Editing a minibinder against the mono-oxygenase ydhR

The target is the mono-oxygenase ydhR from Paracoccus: MQMIAHYTIRDEATFRAAFDADAEDRGLNGLSLLQLWREEATSIWALFSVSDAKAARAYLDGGARVFDSQAGVTARSHHFVETA

The starting design is a 93-residue minibinder: SRRVLKEDTVDARRAPWVPAGKGAYVFRVVLDDGKRSIEYRITIAADKTVTVIASKDDPDVDVKVAFDNEGDAYAAIRNRSRSRVSFLVEKVD

All structures here are computed rather than measured, so read every effect on binding as a prediction.

The first design makes two binder edits, R14->H and Y74->D, and predicted affinity falls sharply. In the starting design, R14 forms a salt bridge with the target's D52, while Y74 rests against the target's V66. After the edits, the model cannot place the binder with confidence. Histidine is shorter than arginine and mostly uncharged, and aspartate is a poor partner for a greasy valine, so either could be responsible.

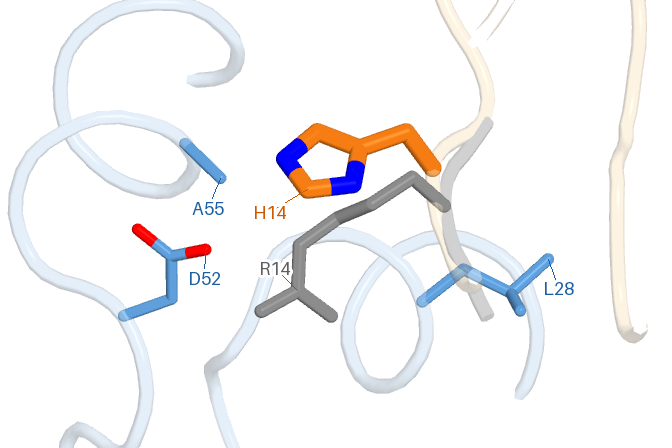
R14->H near the target's L28, D52 and A55, with the old side chain in gray, the new one in orange and target residues in blue. The close-ups each come from a single predicted structure, whose polar contacts are dashed; only those that persist from model to model count as bonds in the text.

Next, A15->Y and F67->E go into the starting design, and the result ranks far worse. The binder's A15 had nestled against the target's L28, making backbone hydrogen bonds to L28 and N29, while F67 only grazed the target's V66 and S69. No reliable complex emerges now. A tyrosine may not fit where the backbones come so close, though putting a charge in place of F67 could also upset the binder's fold.

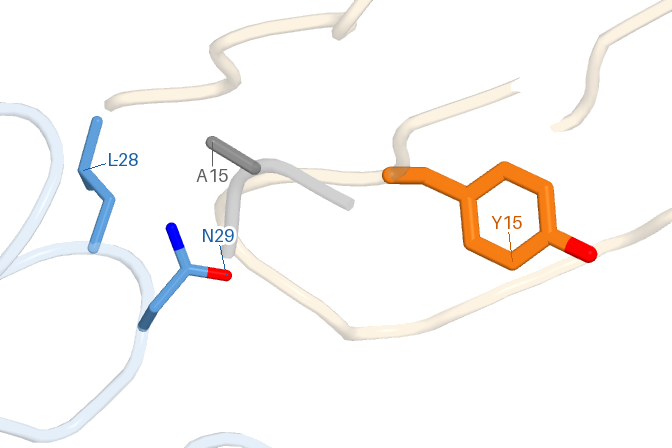
A15->Y laid onto the earlier design's pose, beside the target's L28 and N29.

With Y25->G and I53->T, predicted affinity rises over the starting design. These positions lie on the binder's third and fifth strands, and neither makes lasting contact with the target before or after, so the contacts don't explain the gain. Both edits carry forward in what is now the best design so far.

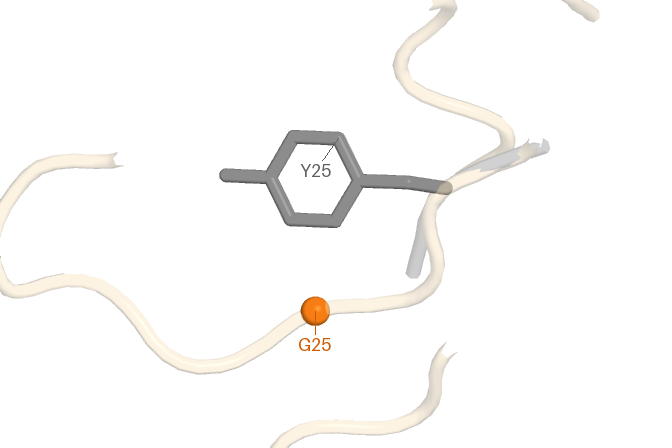
Y25->G, with the old binder laid onto the new pose and no target residue close enough to draw.

The pair R14->P and N69->H is predicted to diminish binding greatly. The binder's R14 had paired with the target's D52, and its loop residue N69 had hydrogen bonded to the target's S69. The new binder's position is uncertain. Proline removes the charge and lacks the backbone NH that a strand normally uses, which makes it a plausible culprit, but the histidine may contribute too.

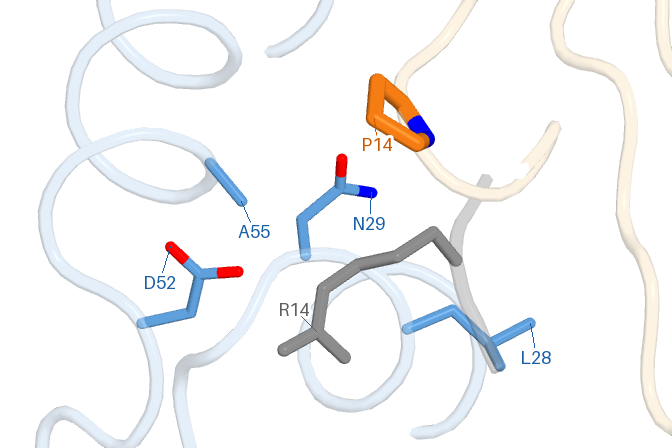
R14->P laid onto the earlier design's pose, with the target's L28, N29, D52 and A55.

R14->T, made alone, leaves the binder far less likely to bind, by the model. Again there is no trustworthy pose, and this time a single edit accounts for it. Threonine suits strands well, but it is short and neutral. The likely lesson is that position 14 needs arginine's reach and positive charge to meet the target's D52.

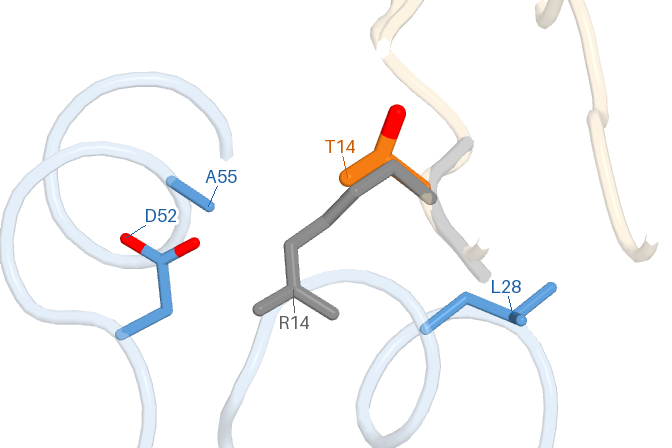
R14->T beside the target's L28, D52 and A55.

A design with D11->E, V26->K and R80->Y ranks better than the best design so far. Only position 80, in a binder loop, touches the target. Arginine there made a salt bridge with the target's E24, whereas tyrosine hydrogen bonds to E24 and lays its ring against L28. Elsewhere, the binder's W17 gains contact and a hydrogen bond with the target's D25, while the binder's K64 loses its salt bridge to D25. Tyrosine seems well suited to a spot with an acid beside a leucine, but it cannot be credited separately. All three edits are kept.

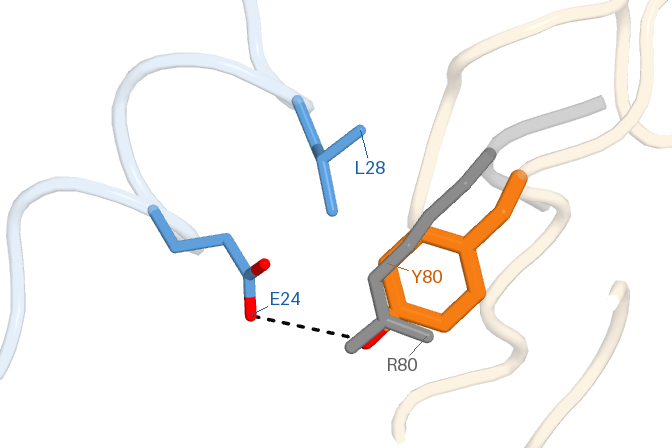
R80->Y with the target's E24 and L28.

The single edit P16->V is predicted to boost binding. The proline, on the binder's second strand, only brushed the target's N29, and valine makes no persistent contact. The interface shifts around it, though. The binder's R14 gains a hydrogen bond to the backbone of the target's L28, N69 gains one to the backbone of the target's V73, and W17 meets the target's G62. In exchange, the binder's A15 gives up its backbone bond to L28, and W17 loses its hydrogen bond to D25 and its contact with V66. Valine favors strands far more than proline does, so it may help this stretch settle against the target. This becomes the best design so far.

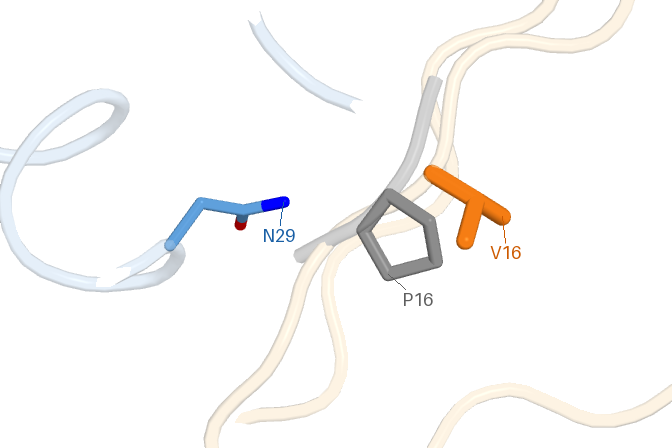
P16->V near the target's N29.

Combining R13->N, A66->E and Y80->R gives a design whose predicted affinity is lower. Binder position 13 still skims the target's L28, and position 66 still meets the target's V66. Arginine at 80 restores the salt bridge to E24 but lets go of L28. Elsewhere, the binder's N69 gains a hydrogen bond to the target's S69, but R14 loses its bond to the L28 backbone and Y74 leaves the target's G62. Changing R13 may have unsettled its neighbor, although the three edits can't be separated here.

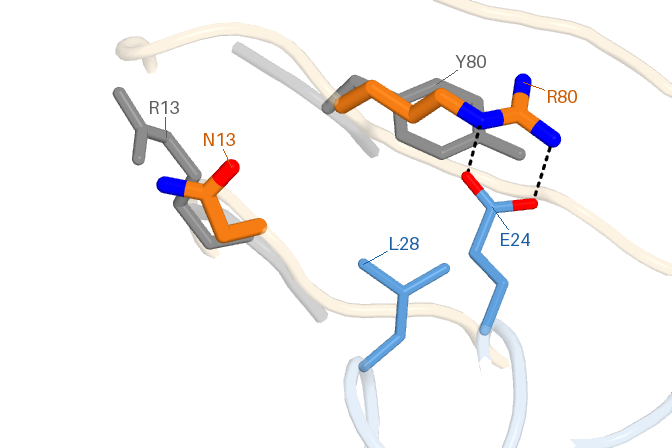
Y80->R and R13->N with the target's E24 and L28.

When R13->N is paired with E70->N, predicted affinity drops steeply. In the best design so far, the binder's E70 forms a salt bridge with the target's R65, and the neutral asparagine makes no such contact. The binder's D68 and Y74 also lose their salt bridge and hydrogen bond to R65, and R14 again loses its bond to the L28 backbone. Loosening the polar cluster around R65 may add to any cost of replacing R13.

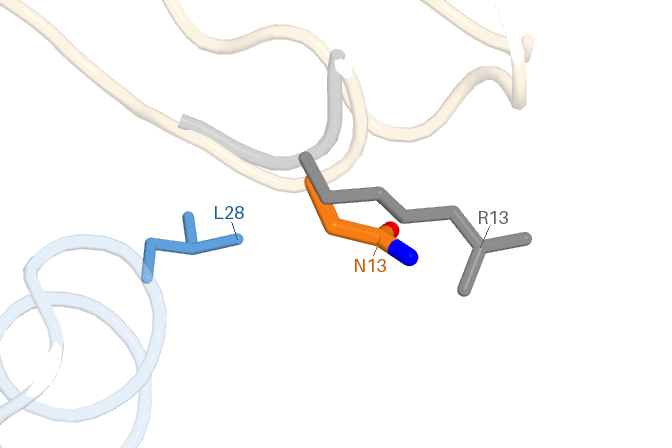
R13->N beside the target's L28.

R13->W by itself ranks far worse. The binder's R13 had only a glancing contact with the target's L28, yet with tryptophan the model finds no convincing way to dock the binder. So light a contact doesn't explain so large an effect. Arginine may support the strand carrying R14 and A15, or its charge may suit this acidic part of the target.

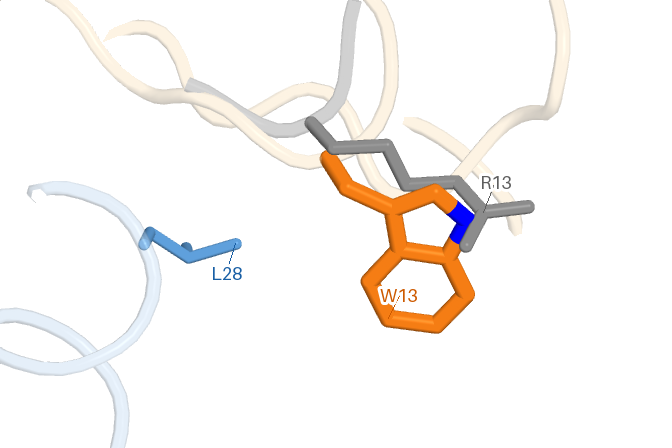
R13->W beside the target's L28.

With R2->N and Y80->R, predicted affinity is essentially unchanged, and neither edit is kept. Binder position 2 stays clear of the target. Position 80 again trades contact with L28 for a salt bridge to E24, and the binder's Y74 slips off the target's G62. Unless R2->N hides a cost, arginine and tyrosine serve about equally at 80, which cautions against crediting the earlier gain to tyrosine alone.

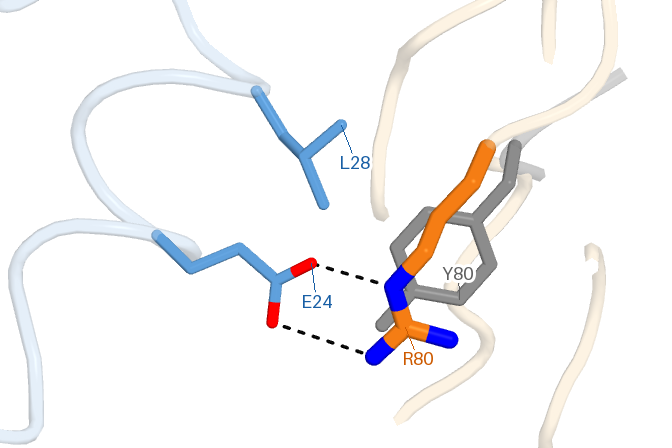
Y80->R with the target's E24 and L28.

The next design carries A66->M and F67->Y, and its predicted affinity is much lower. On the binder's sixth strand, methionine touches the target's V66 as alanine did, and tyrosine is as peripheral as phenylalanine was. The binder's W17 picks up the target's A58 and Y80 hydrogen bonds to E24, while Y74 loses G62. These modest shifts don't account for the size of the drop, and either edit could be behind it.

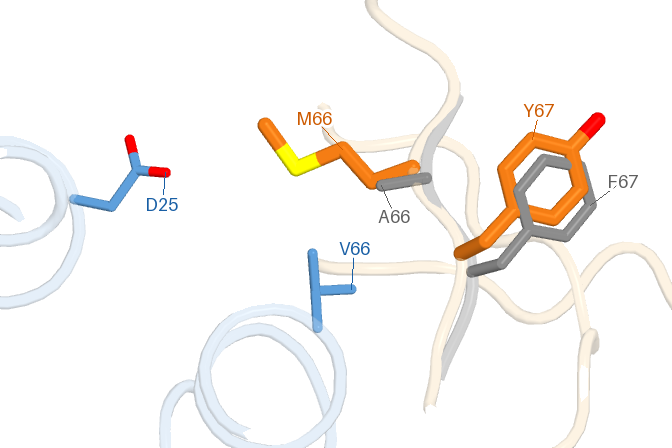
A66->M and F67->Y with the target's D25 and V66.

Together, A20->L, Y74->F and Y80->R are predicted to diminish binding. Binder position 20 stays out of the interface, and R80 makes its familiar salt bridge. The binder's Y74 had lain against the target's G62 and V66 while hydrogen bonding to R65. Phenylalanine lacks the hydroxyl and keeps only V66. The binder's D72 takes up a salt bridge with R65 as E70 loses its own, and R14 loses its bond to the L28 backbone. The missing hydroxyl is a reasonable suspect, though A20->L could matter as well.

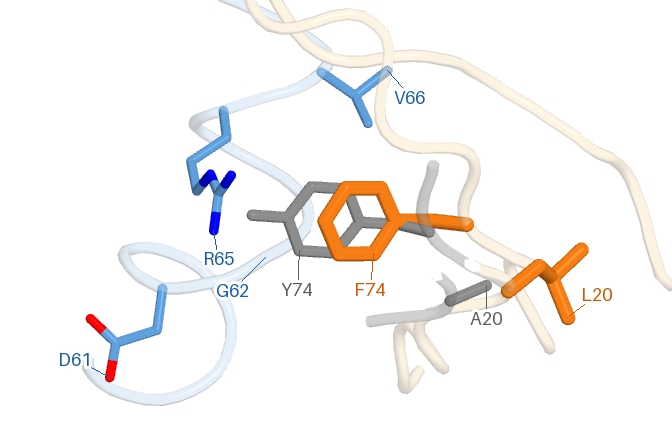
Y74->F and A20->L with the target's D61, G62, R65 and V66.

A related design, with A20->L, Y74->F and R78->K, ranks far worse than the best design so far. Lysine at binder position 78 keeps arginine's salt bridge to the target's D25 and its contact with L28. F74 now lies against the target's G62, R65 and V66, and the binder's D72 again pairs with R65. The hydrogen bond from position 74 is still missing, but the contacts otherwise look sound and leave the larger drop unexplained.

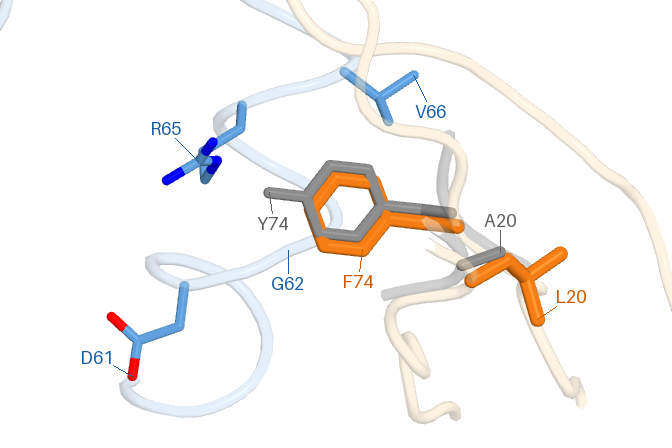
Y74->F and A20->L beside the target's D61, G62, R65 and V66.

After R14->M, D72->M and R78->N, the binder is far less likely to bind, by the model. R14 and R78 had paired with the target's D52 and D25, while the binder's D72 sat at the fringe of R65. No dependable pose remains. Methionine offers length without charge, and asparagine is short and neutral, so leaving both target aspartates without their partners probably explains much of the loss.

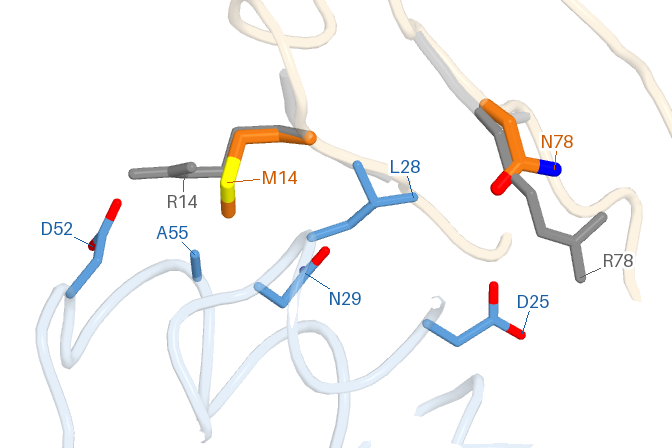
R14->M and R78->N laid onto the earlier design's pose, with the target's D25, L28, N29, D52 and A55.

K6->S, T9->E and R41->T send predicted affinity sharply down. These positions, on the binder's first and fourth strands, have no regular contact with the target in either design. The interface even gains hydrogen bonds, from the binder's N69 to the target's S69 and from Y80 to E24, so contacts offer no explanation. All three edits make the binder more negative, which might matter near the target's acids, or they may weaken its fold.

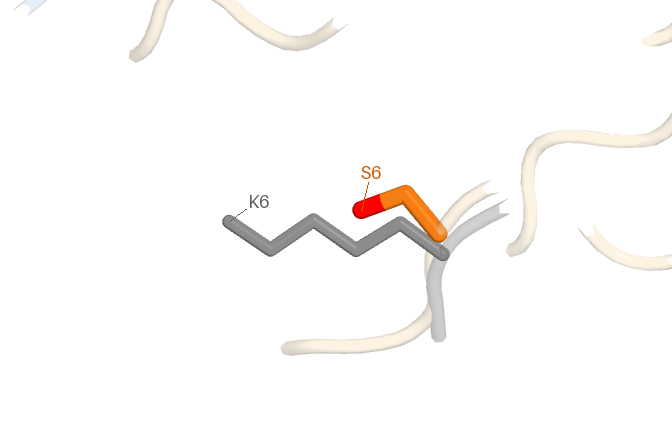
K6->S, with the old binder laid onto the new pose and no target residue near enough to draw.

A66->E on its own ranks about the same as the best design so far and is not carried forward. The glutamate still touches the target's V66, presumably through the carbon stem of its side chain. The binder's N69 gains a hydrogen bond to the target's S69, while E70 loses its salt bridge to R65 and Y74 loses G62 and V66. Position 66 therefore seems able to take more than alanine, and those lost contacts appear dispensable in this setting.

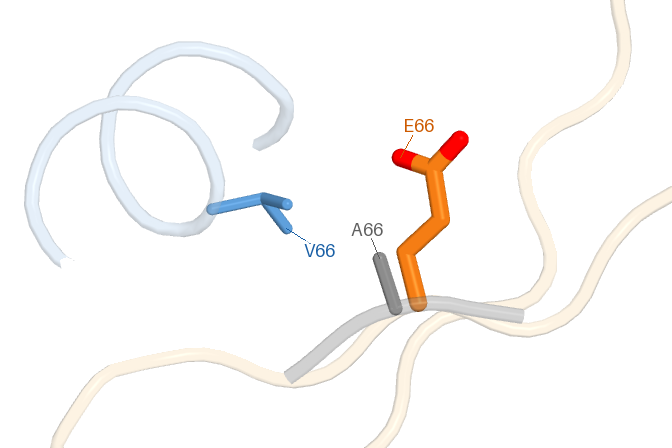
A66->E beside the target's V66.

With R13->N and Y74->F, predicted affinity is far lower. The binder's R13 had skimmed the target's L28, and Y74 had hydrogen bonded to R65, but the edited binder has no well-defined place on the target. Every design containing either edit ranks worse, although neither is tested alone.

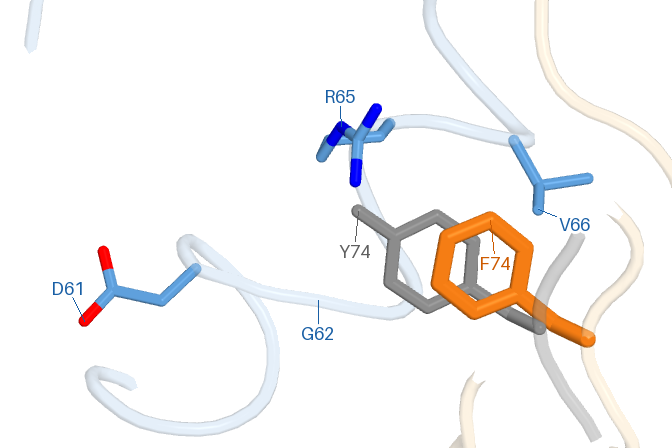
Y74->F with the target's D61, G62, R65 and V66.

The best design overall is the one reached with P16->V. It also carries D11->E, Y25->G, V26->K, I53->T and R80->Y, ranks far better than the start and has a confidently predicted interface.

Its sequence is: SRRVLKEDTVEARRAVWVPAGKGAGKFRVVLDDGKRSIEYRITIAADKTVTVTASKDDPDVDVKVAFDNEGDAYAAIRNYSRSRVSFLVEKVD

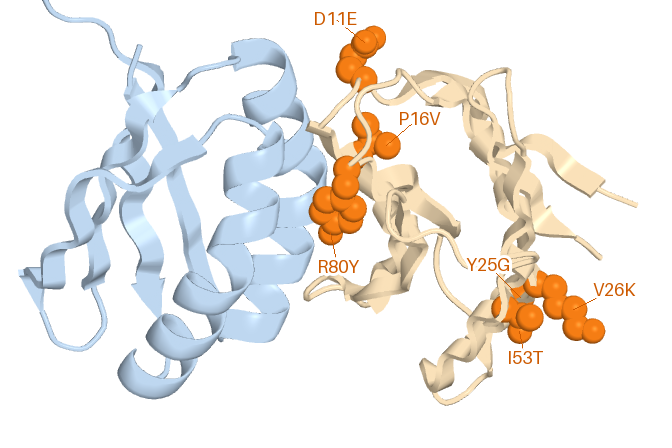
The whole final complex, with the target in pale blue, the binder in pale orange and side chains that differ from the start as orange spheres.

The predictions favor a binder whose second strand meets the target around L28 and N29. The clearest requirements are arginine at binder position 14, reaching the target's D52, and arginine at 13, despite its light contact. Beside them, the favored design has a small alanine at 15, valine rather than proline at 16, and a broad tryptophan at 17, never varied, that spans the target's D25, N29, Y59, G62 and G63. The target's D25 is met by the binder's R78, and E24 appears to accept either tyrosine or arginine at 80.

Around the target's R65 and V66, the predictions favor acids at binder positions 68 and 70 and tyrosine at 74, although none is isolated by a single edit. Alanine or glutamate serves at 66, and the binder's N69 reaches the target's S69 and V73. They argue against replacing R13 or R14 and, less certainly, against bulk at 15, changing F67, dropping the hydroxyl at 74 or making the binder much more negative. Positions away from the target also deserve care, since edits there move predicted affinity in both directions.